The site on antibiotic biosynthesis monooxygenase from Actinomycetes posed a mixed chemical problem. One helix displayed positively charged arginine and lysine beside exposed leucine and phenylalanine, and a neighboring loop and strand offered backbone groups for hydrogen bonding. A binder had to accommodate charge, hydrophobic surface and polar backbone within one small area. Every structure and outcome described here was computed, and none was measured.

Target sequence: MIVRMWEATIAPGRYDEAVEWVRRDLVKRALFTAGCMAAEILVHEGSPASVVLLTRWDVAPVFAEGPPDGMFVRARAQHLQTLRPDIA

Starting nanobody (VHH): QVQLVESGGGLVQAGGSLRLSCAASGLTGTIILAGWFRQAPGKEREFVAAIWLSGITDYADSVKGRFTISRDNSKNTQYLQMNSLKPEDTAVYYCAAVERPRGPGGQVATYWGQGTQVTVSS

The predicted pose of the binder on its target:
């Protein structure tokens, strides 16, 4: 199980537009990519605002988020392995 | 197990219409996203249309104004109405559906149909 964490800082004044792009365009493309098992969007409506897309995969995907120019001031992706907590 | 079965493909002259259907069975939850893709010989599979649970629709630019995706939630069936067909629309059409199962866990699964051939002659 691999989690792809894509995190981005939203450009000032573009919060609603950026969240809509993630919810419709990005999540759609991820969910229709082979091996995708889950998607979760996390947001921070601050100054600056940010968004995280977590996707779960059977193997590390070949996937590019491809954000529109100027919508985000920075973005990065990384692949994480899951660890079970040591609890019953 | 969830199965998607396409129907409605065939041979049609340019300018004609076809309606594709995709029936889902074996669902344990809700379809949150349904779509159609197509693949012509020697090409990569390309997005055609999608409909979200909310009813919002998305289309590839090449089909906007000619194709309409819809769903009948009571029958777990999605449709692609294809009008003003062109030879370039010739492809195998695949339906896809994303299910969110009931209960805790929250994982989704994407299912694909086997495809139905659409051939548009000039």
């Amino acid at each position: 199980m691999i989690v792809r964490m894509w995190e981005a800082t939203i450009a000032p004044g573009r919060y609603d537009e950026a969240v809509e792009w993630v919810r419709r365009d990005l999540v759609k493309r991820a969910l229709f990519t082979a091996g995708c098992m889950a998607a979760e969007i996390l947001v921070h409506e601050g100054s600056p605002a940010s968004v995280v897309l977590l996707t779960r995969w059977d193997v590390a995907p070949v996937f590019a988020e491809g954000p529109p120019d100027g919508m985000f001031v920075r973005a990065r992706a990384q692949h994480l392995q899951t660890l079970r907590p040591d609890i019953a | 197990q969830v199965q998607l079965v396409e129907s409605g493909g065939g041979l049609v002259q340019a300018g004609g219409s076809l309606r594709l259907s995709c029936a889902a069975s074996g669902l344990t939850g809700t379809i949150i996203l349904a779509g159609w893709f197509r693949q012509a010989p020697g090409k990569e599979r390309e997005f055609v249309a999608a409909i979200w649970l909310s009813g919002i629709t998305d289309y590839a630019d090449s089909v906007k104004g000619r194709f309409t995706i819809s769903r009948d939630n009571s029958k777990n069936t999605q449709y692609l109405q294809m009008n003003s067909l062109k030879p370039e629309d010739t492809a195998v059409y695949y339906c896809a559906a994303v299910e969110r199962p009931r209960g805790p866990g929250g994982q989704v699964a994407t299912y694909w149909g086997q495809g139905t051939q659409v051939t548009v002659s000039s």

Residues are numbered sequentially along each chain, without an antibody numbering scheme. In the starting model, the binder's CDR2 met target Arg24 and Lys28, while residues from CDR1, CDR3 and the framework gathered around target Phe32. CDR3 also reached target Leu31 and Met37. Each trial edited the current lead, initially this design, and was compared with it.

## Trial 1: positions 57 and 96

Leucine in place of Thr57, together with methionine in place of Ala96, was predicted to be severely damaging. In the binder, Thr57 of CDR2 had made a backbone hydrogen bond to target Arg24, and Ala96 of CDR3 had rested against target Phe32. The variant could not be placed reliably on the target. Methionine may have been too long for the space beside the ring, but neither edit was tested alone, and both were dropped.

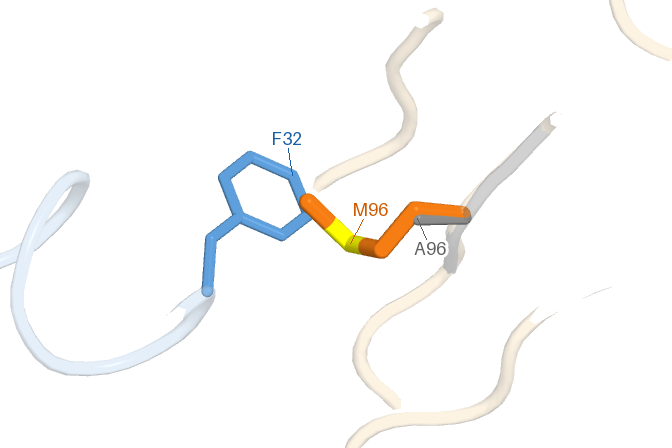
Methionine in place of Ala96 beside target Phe32, overlaid on the earlier design's pose, with the old side chain gray, the new one orange and target residues blue. Throughout, dashed lines are the polar contacts of just the one model drawn; a bond that most other predictions lack is treated as absent in the text.

## Trial 2: position 107

With arginine in place of Gln107 in CDR3, the modelled interface improved. The glutamine had only grazed target Met1, Met37, Ala38 and Arg56, whereas arginine packed against Met1 and Met37. Its long hydrocarbon stem probably suited these methionines better. This variant became the current lead.

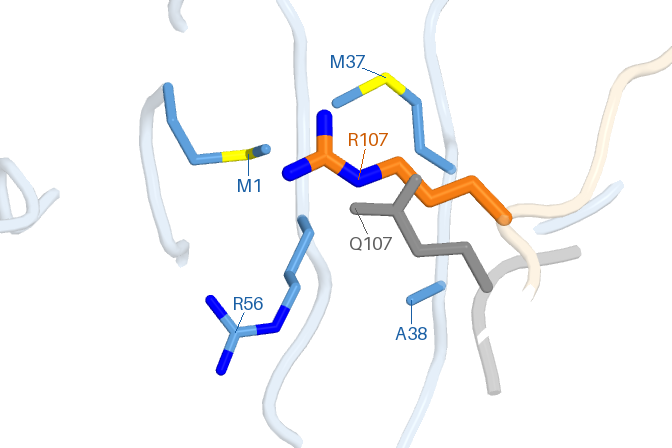
Arginine in place of Gln107, with target Met1, Met37, Ala38 and Arg56.

## Trial 3: position 108

Threonine in place of Val108 in CDR3 made the modelled interface deteriorate sharply. Valine had packed on target Met37 and shared a backbone-to-backbone hydrogen bond with it. Threonine kept that bond and added one to the Met37 backbone, but lost the packing. In these surroundings, the polar contact apparently did not repay the hydrophobic one. Valine stayed.

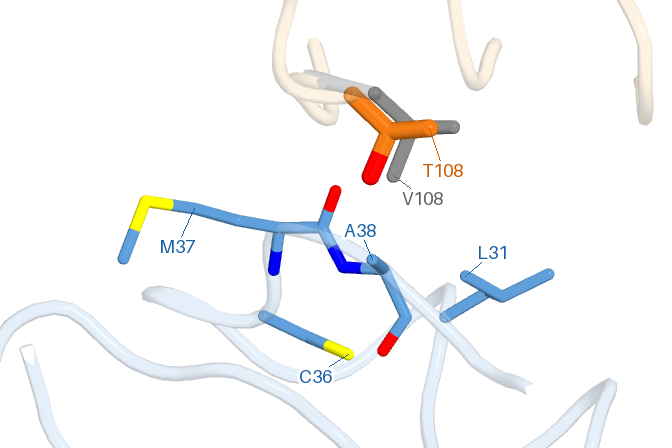
Threonine in place of Val108, with target Leu31, Cys36, Met37 and Ala38.

## Trial 4: position 33

Methionine in place of Leu33 in CDR1 was predicted to be highly damaging. Leucine had lain against target Lys28, Leu31 and Phe32, and without it no dependable pose emerged. Methionine is also hydrophobic, so its longer, more flexible shape may have been the difficulty. The edit was discarded.

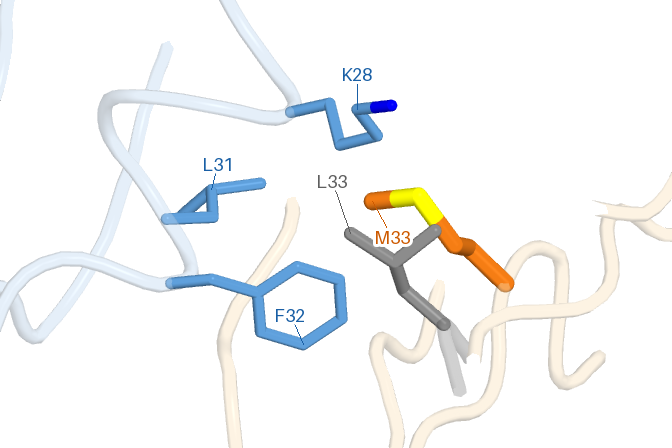
Methionine in place of Leu33, with target Lys28, Leu31 and Phe32.

## Trial 5: position 33

The modelled interface deteriorated greatly with asparagine in place of Leu33. Leucine's packing on target Lys28, Leu31 and Phe32 gave way to an uncertain pose. Asparagine branches much as leucine does, but its polar amide was probably a poor partner for this hydrophobic patch. Leucine was retained.

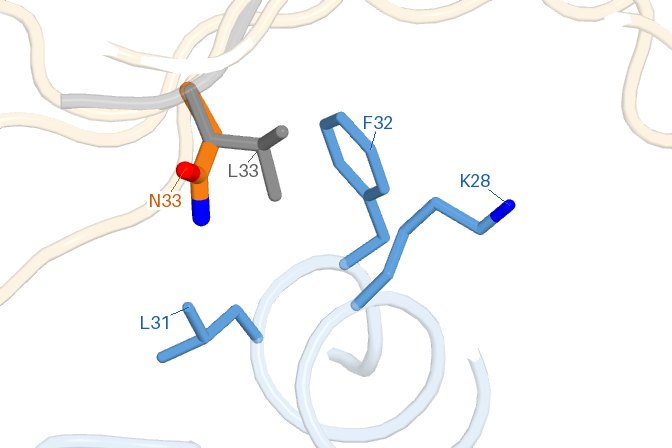
Asparagine in place of Leu33, overlaid on the earlier pose, with target Lys28, Leu31 and Phe32.

## Trial 6: position 50

Tyrosine in place of Ala50 in CDR2 was predicted to be very damaging. Alanine had just brushed target Lys28 and Phe32, and the variant had no trustworthy docked position. Such light contact need not mean spare room, and the ring may have crowded the target or neighboring binder residues. The current lead stood.

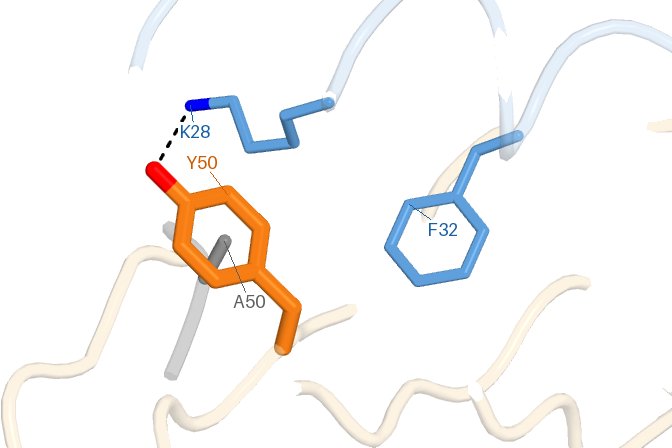
Tyrosine in place of Ala50, with target Lys28 and Phe32.

## Trial 7: positions 33 and 56

Combining isoleucine in place of Leu33 with alanine in place of Ile56 caused a steep deterioration of the modelled interface. Binder Leu33 had covered target Lys28, Leu31 and Phe32, while Ile56 in CDR2 had leaned on target Arg24. The variant's placement was unreliable. Either the shifted branch at 33 or the smaller surface at 56 could have been responsible, and neither edit was kept.

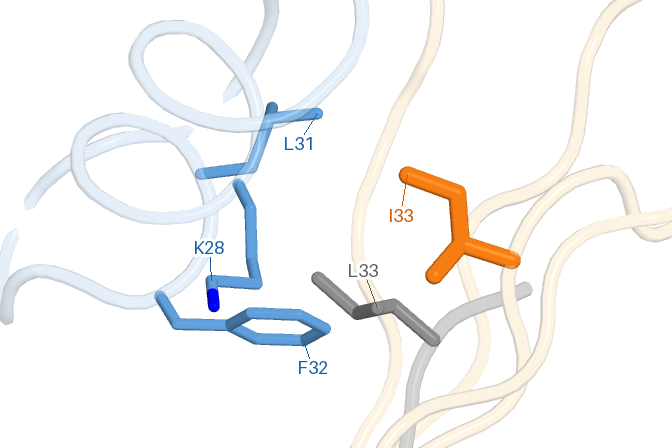
Isoleucine in place of Leu33, with target Lys28, Leu31 and Phe32.

## Trial 8: position 57

Tyrosine in place of Thr57 in CDR2 was predicted to be damaging. The backbone hydrogen bond to target Arg24 persisted, so the contacts did not explain the decline. Threonine remained.

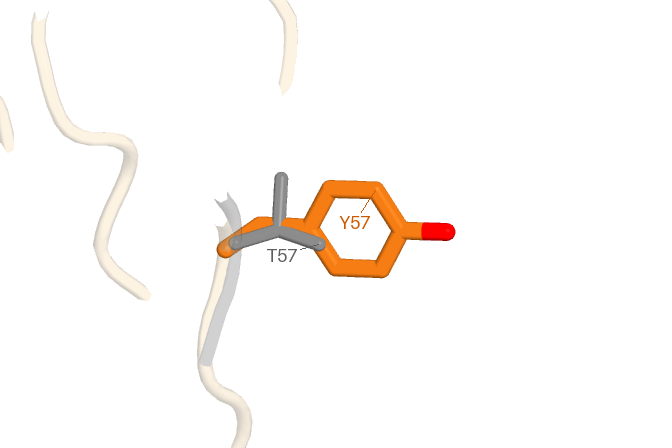
Tyrosine in place of Thr57, with no target residue near enough to be drawn.

## Trial 9: position 107

With threonine in place of Arg107, the modelled interface deteriorated. Threonine still packed on target Met37 but no longer on Met1. Together with the glutamine result, this suggested that the position benefited from a long side chain. Arginine was kept.

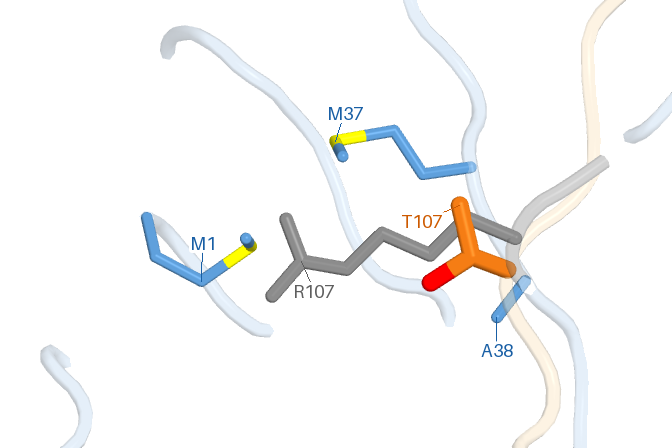
Threonine in place of Arg107, with target Met1, Met37 and Ala38.

## Trial 10: positions 108 and 110

Threonine in place of Val108, together with serine in place of Thr110, was predicted to be advantageous. Binder Thr108 preserved valine's packing and backbone pairing with target Met37, and added hydrogen bonds to the backbone of target Cys36 and Met37. Further along CDR3, Ser110 still packed on target Phe32 but gave up threonine's hydrogen bond to the target Leu31 backbone.

Thr108 alone had been strongly damaging in the prediction for the same lead, so its effect depended on position 110. Perhaps the smaller serine let the loop settle where Thr108 could both pack and hydrogen-bond. Serine was never tested with Val108. Both edits entered the current lead.

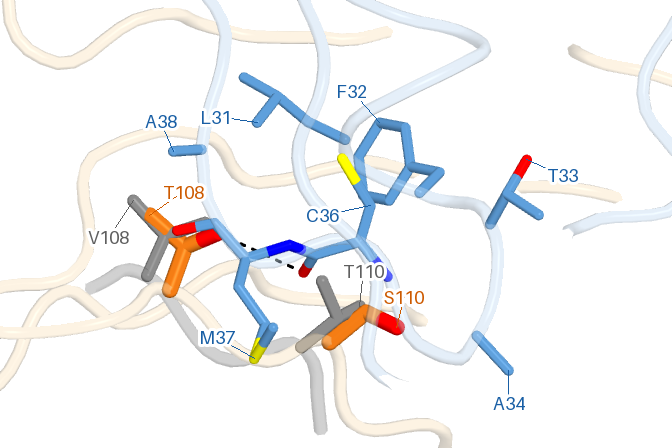
Threonine in place of Val108 and serine in place of Thr110, with target Leu31, Phe32, Thr33, Ala34, Cys36, Met37 and Ala38.

## Trial 11: positions 30 and 110

Serine in place of Thr30, with threonine in place of Ser110, made the modelled interface deteriorate markedly. Binder position 30 in CDR1 had no lasting target contact before or after. Thr110 regained the hydrogen bond to the target Leu31 backbone and still packed on Phe32, so the contacts alone did not account for the loss. The result echoed trial 3, which also had threonine at both 108 and 110, although the CDR1 edit may have contributed. Both edits were set aside.

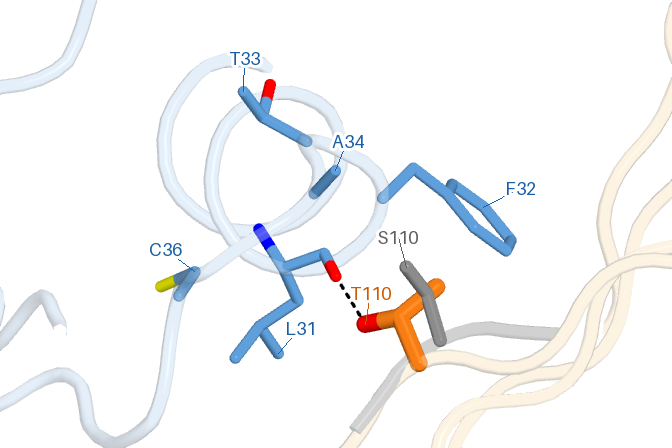
Threonine in place of Ser110, with target Leu31, Phe32, Thr33, Ala34 and Cys36.

## Trial 12: positions 35 and 57

Leucine in place of Gly35, alongside lysine in place of Thr57, was predicted to be severely damaging. Binder Gly35 in CDR1 had skimmed target Phe32, and the Thr57 backbone had hydrogen-bonded to target Arg24. No convincing complex was obtained. Leucine may have crowded Phe32, or lysine may have been repelled by the positively charged helix. The current lead was unchanged.

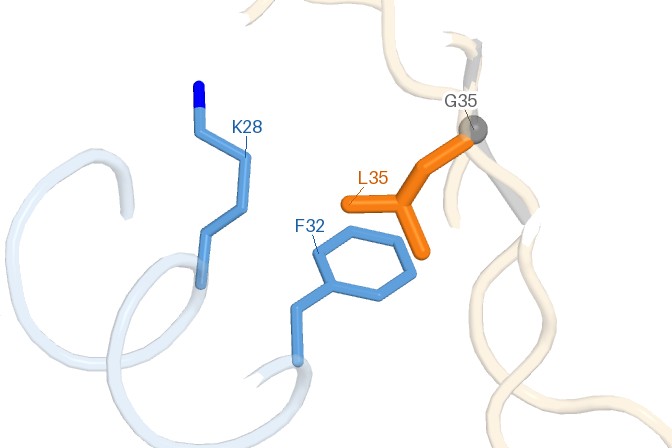
Leucine in place of Gly35, overlaid on the earlier pose, with target Lys28 and Phe32.

## Trial 13: positions 52 and 58

The modelled interface deteriorated drastically with asparagine in place of Trp52 and glycine in place of Asp58. In the binder's CDR2, Trp52 had spread across target Arg24, Val27 and Lys28, while Asp58 had formed salt bridges with Arg24 and Lys28. The variant lacked a credible pose. Losing both the aromatic surface and the countercharge was a plausible cause, though their shares could not be separated. Neither edit went forward.

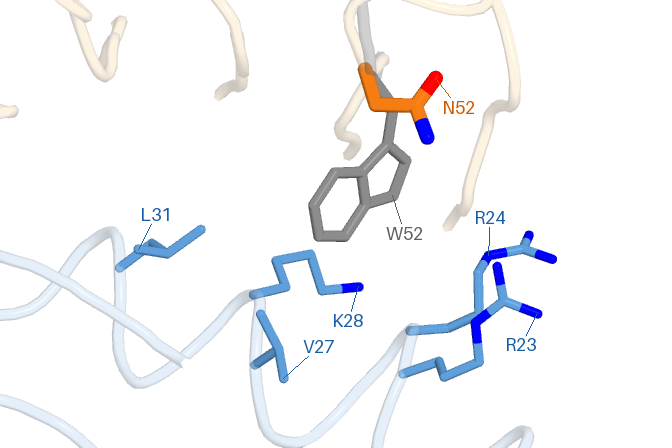
Asparagine in place of Trp52, overlaid on the earlier pose, with target Arg23, Arg24, Val27, Lys28 and Leu31.

## Trial 14: position 35

Asparagine in place of Gly35 was predicted to be strongly damaging. Glycine had sat at the edge of target Phe32, and the variant's position on the target was unresolved. Like the earlier variant containing leucine here, this was consistent with too little room for a side chain. Glycine stayed.

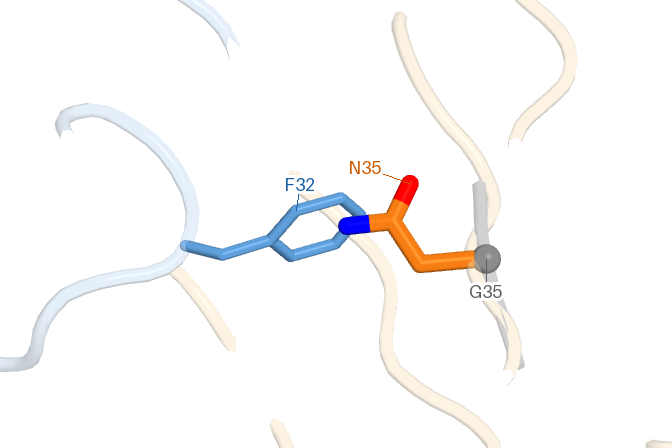
Asparagine in place of Gly35, overlaid on the earlier pose, with target Phe32.

## Trial 15: position 101

Arginine in place of Pro101 in CDR3 improved the modelled interface. Neither residue touched the target consistently, so contacts offered no explanation. Removing proline's backbone constraint may have helped the loop arrange its other residues. The edit joined the current lead.

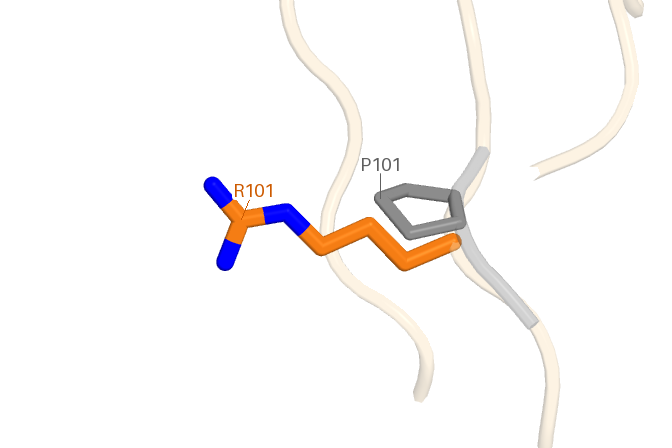
Arginine in place of Pro101, with no target residue near enough to be drawn.

## Trial 16: position 33

Tryptophan in place of Leu33 was predicted to be highly damaging. Leucine had fitted against target Lys28, Leu31 and Phe32, whereas the variant could not be docked with any certainty. Taken with the other replacements here, this suggested a need for both leucine's shape and its hydrophobicity. The edit was rejected.

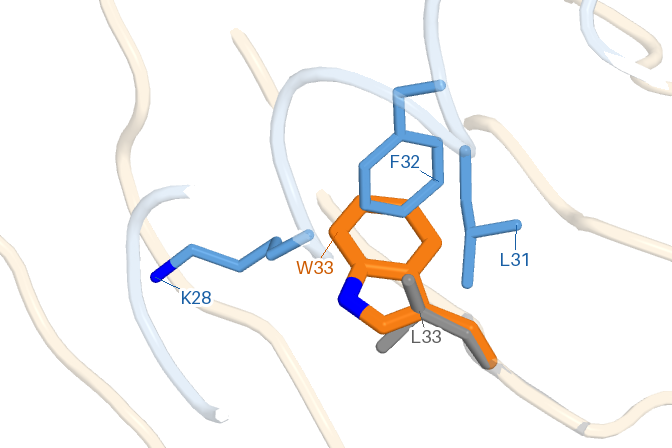
Tryptophan in place of Leu33, overlaid on the earlier pose, with target Lys28, Leu31 and Phe32.

## Trial 17: position 50

With tryptophan in place of Ala50, the modelled interface deteriorated severely. Alanine had made only glancing contact with target Lys28, and the variant yielded no reliable pose. As with tyrosine, the ring was probably too bulky. Alanine was retained.

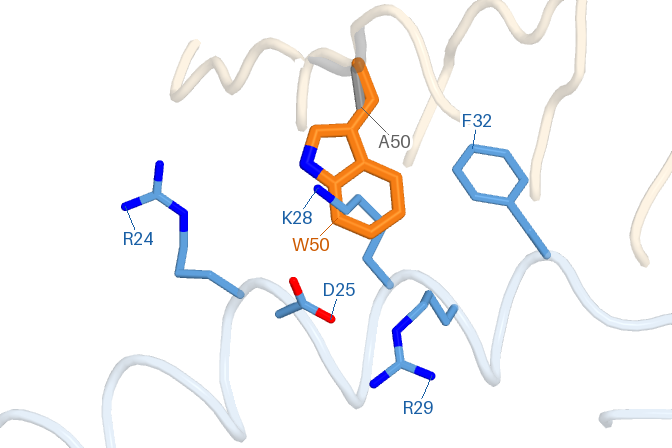
Tryptophan in place of Ala50, overlaid on the earlier pose, with target Arg24, Asp25, Lys28, Arg29 and Phe32.

## What the predictions favored

The best design came from trial 15 and carried Arg101, Arg107, Thr108 and Ser110, all in CDR3. Its modelled interface was greatly improved over the start and was predicted with confidence.

Final nanobody: QVQLVESGGGLVQAGGSLRLSCAASGLTGTIILAGWFRQAPGKEREFVAAIWLSGITDYADSVKGRFTISRDNSKNTQYLQMNSLKPEDTAVYYCAAVERRRGPGGRTASYWGQGTQVTVSS

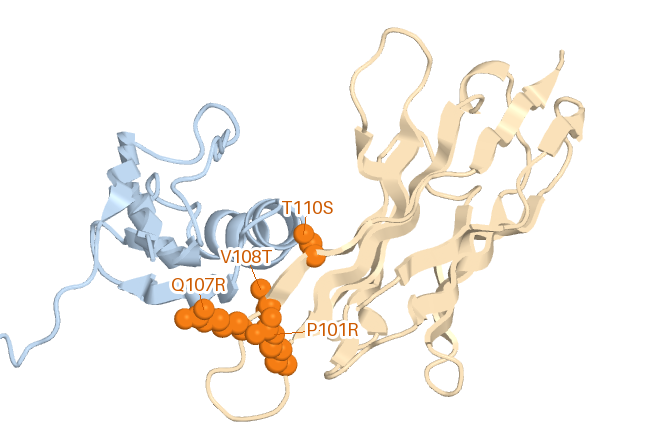
The whole final complex, with the target pale blue, the binder pale orange and side chains that differ from the start as orange spheres.

On the target's helix, the predictions favored a close hydrophobic fit around Leu31 and Phe32. Binder Leu33 and Val98 packed on both, with Phe37, Ala96 and Ser110 also against Phe32. Target Arg24 and Lys28 were met by nonpolar surface from binder Phe47, Trp52 and Ile56, the negative charge of Asp58 and the backbone of Thr57. Of these, Phe37, Phe47 and Val98 were never varied, and Trp52, Ile56, Asp58 and Ala96 were changed only in paired edits.

Near target Met37, the predictions favored a long arginine at binder position 107, although its contact with target Met1 did not persist in the final model. They also favored threonine at 108, packing on target Leu31 and Met37 and hydrogen-bonding to the backbone of Cys36 and Met37, provided serine occupied 110. Arginine was preferred to proline at 101 without any steady contact.

The predictions argued against replacing binder Leu33, enlarging Gly35, placing aromatic rings at 50 or 57, and combining threonines at 108 and 110. An added hydrogen bond was no guarantee of improvement, and small residues that scarcely met the target were best left small.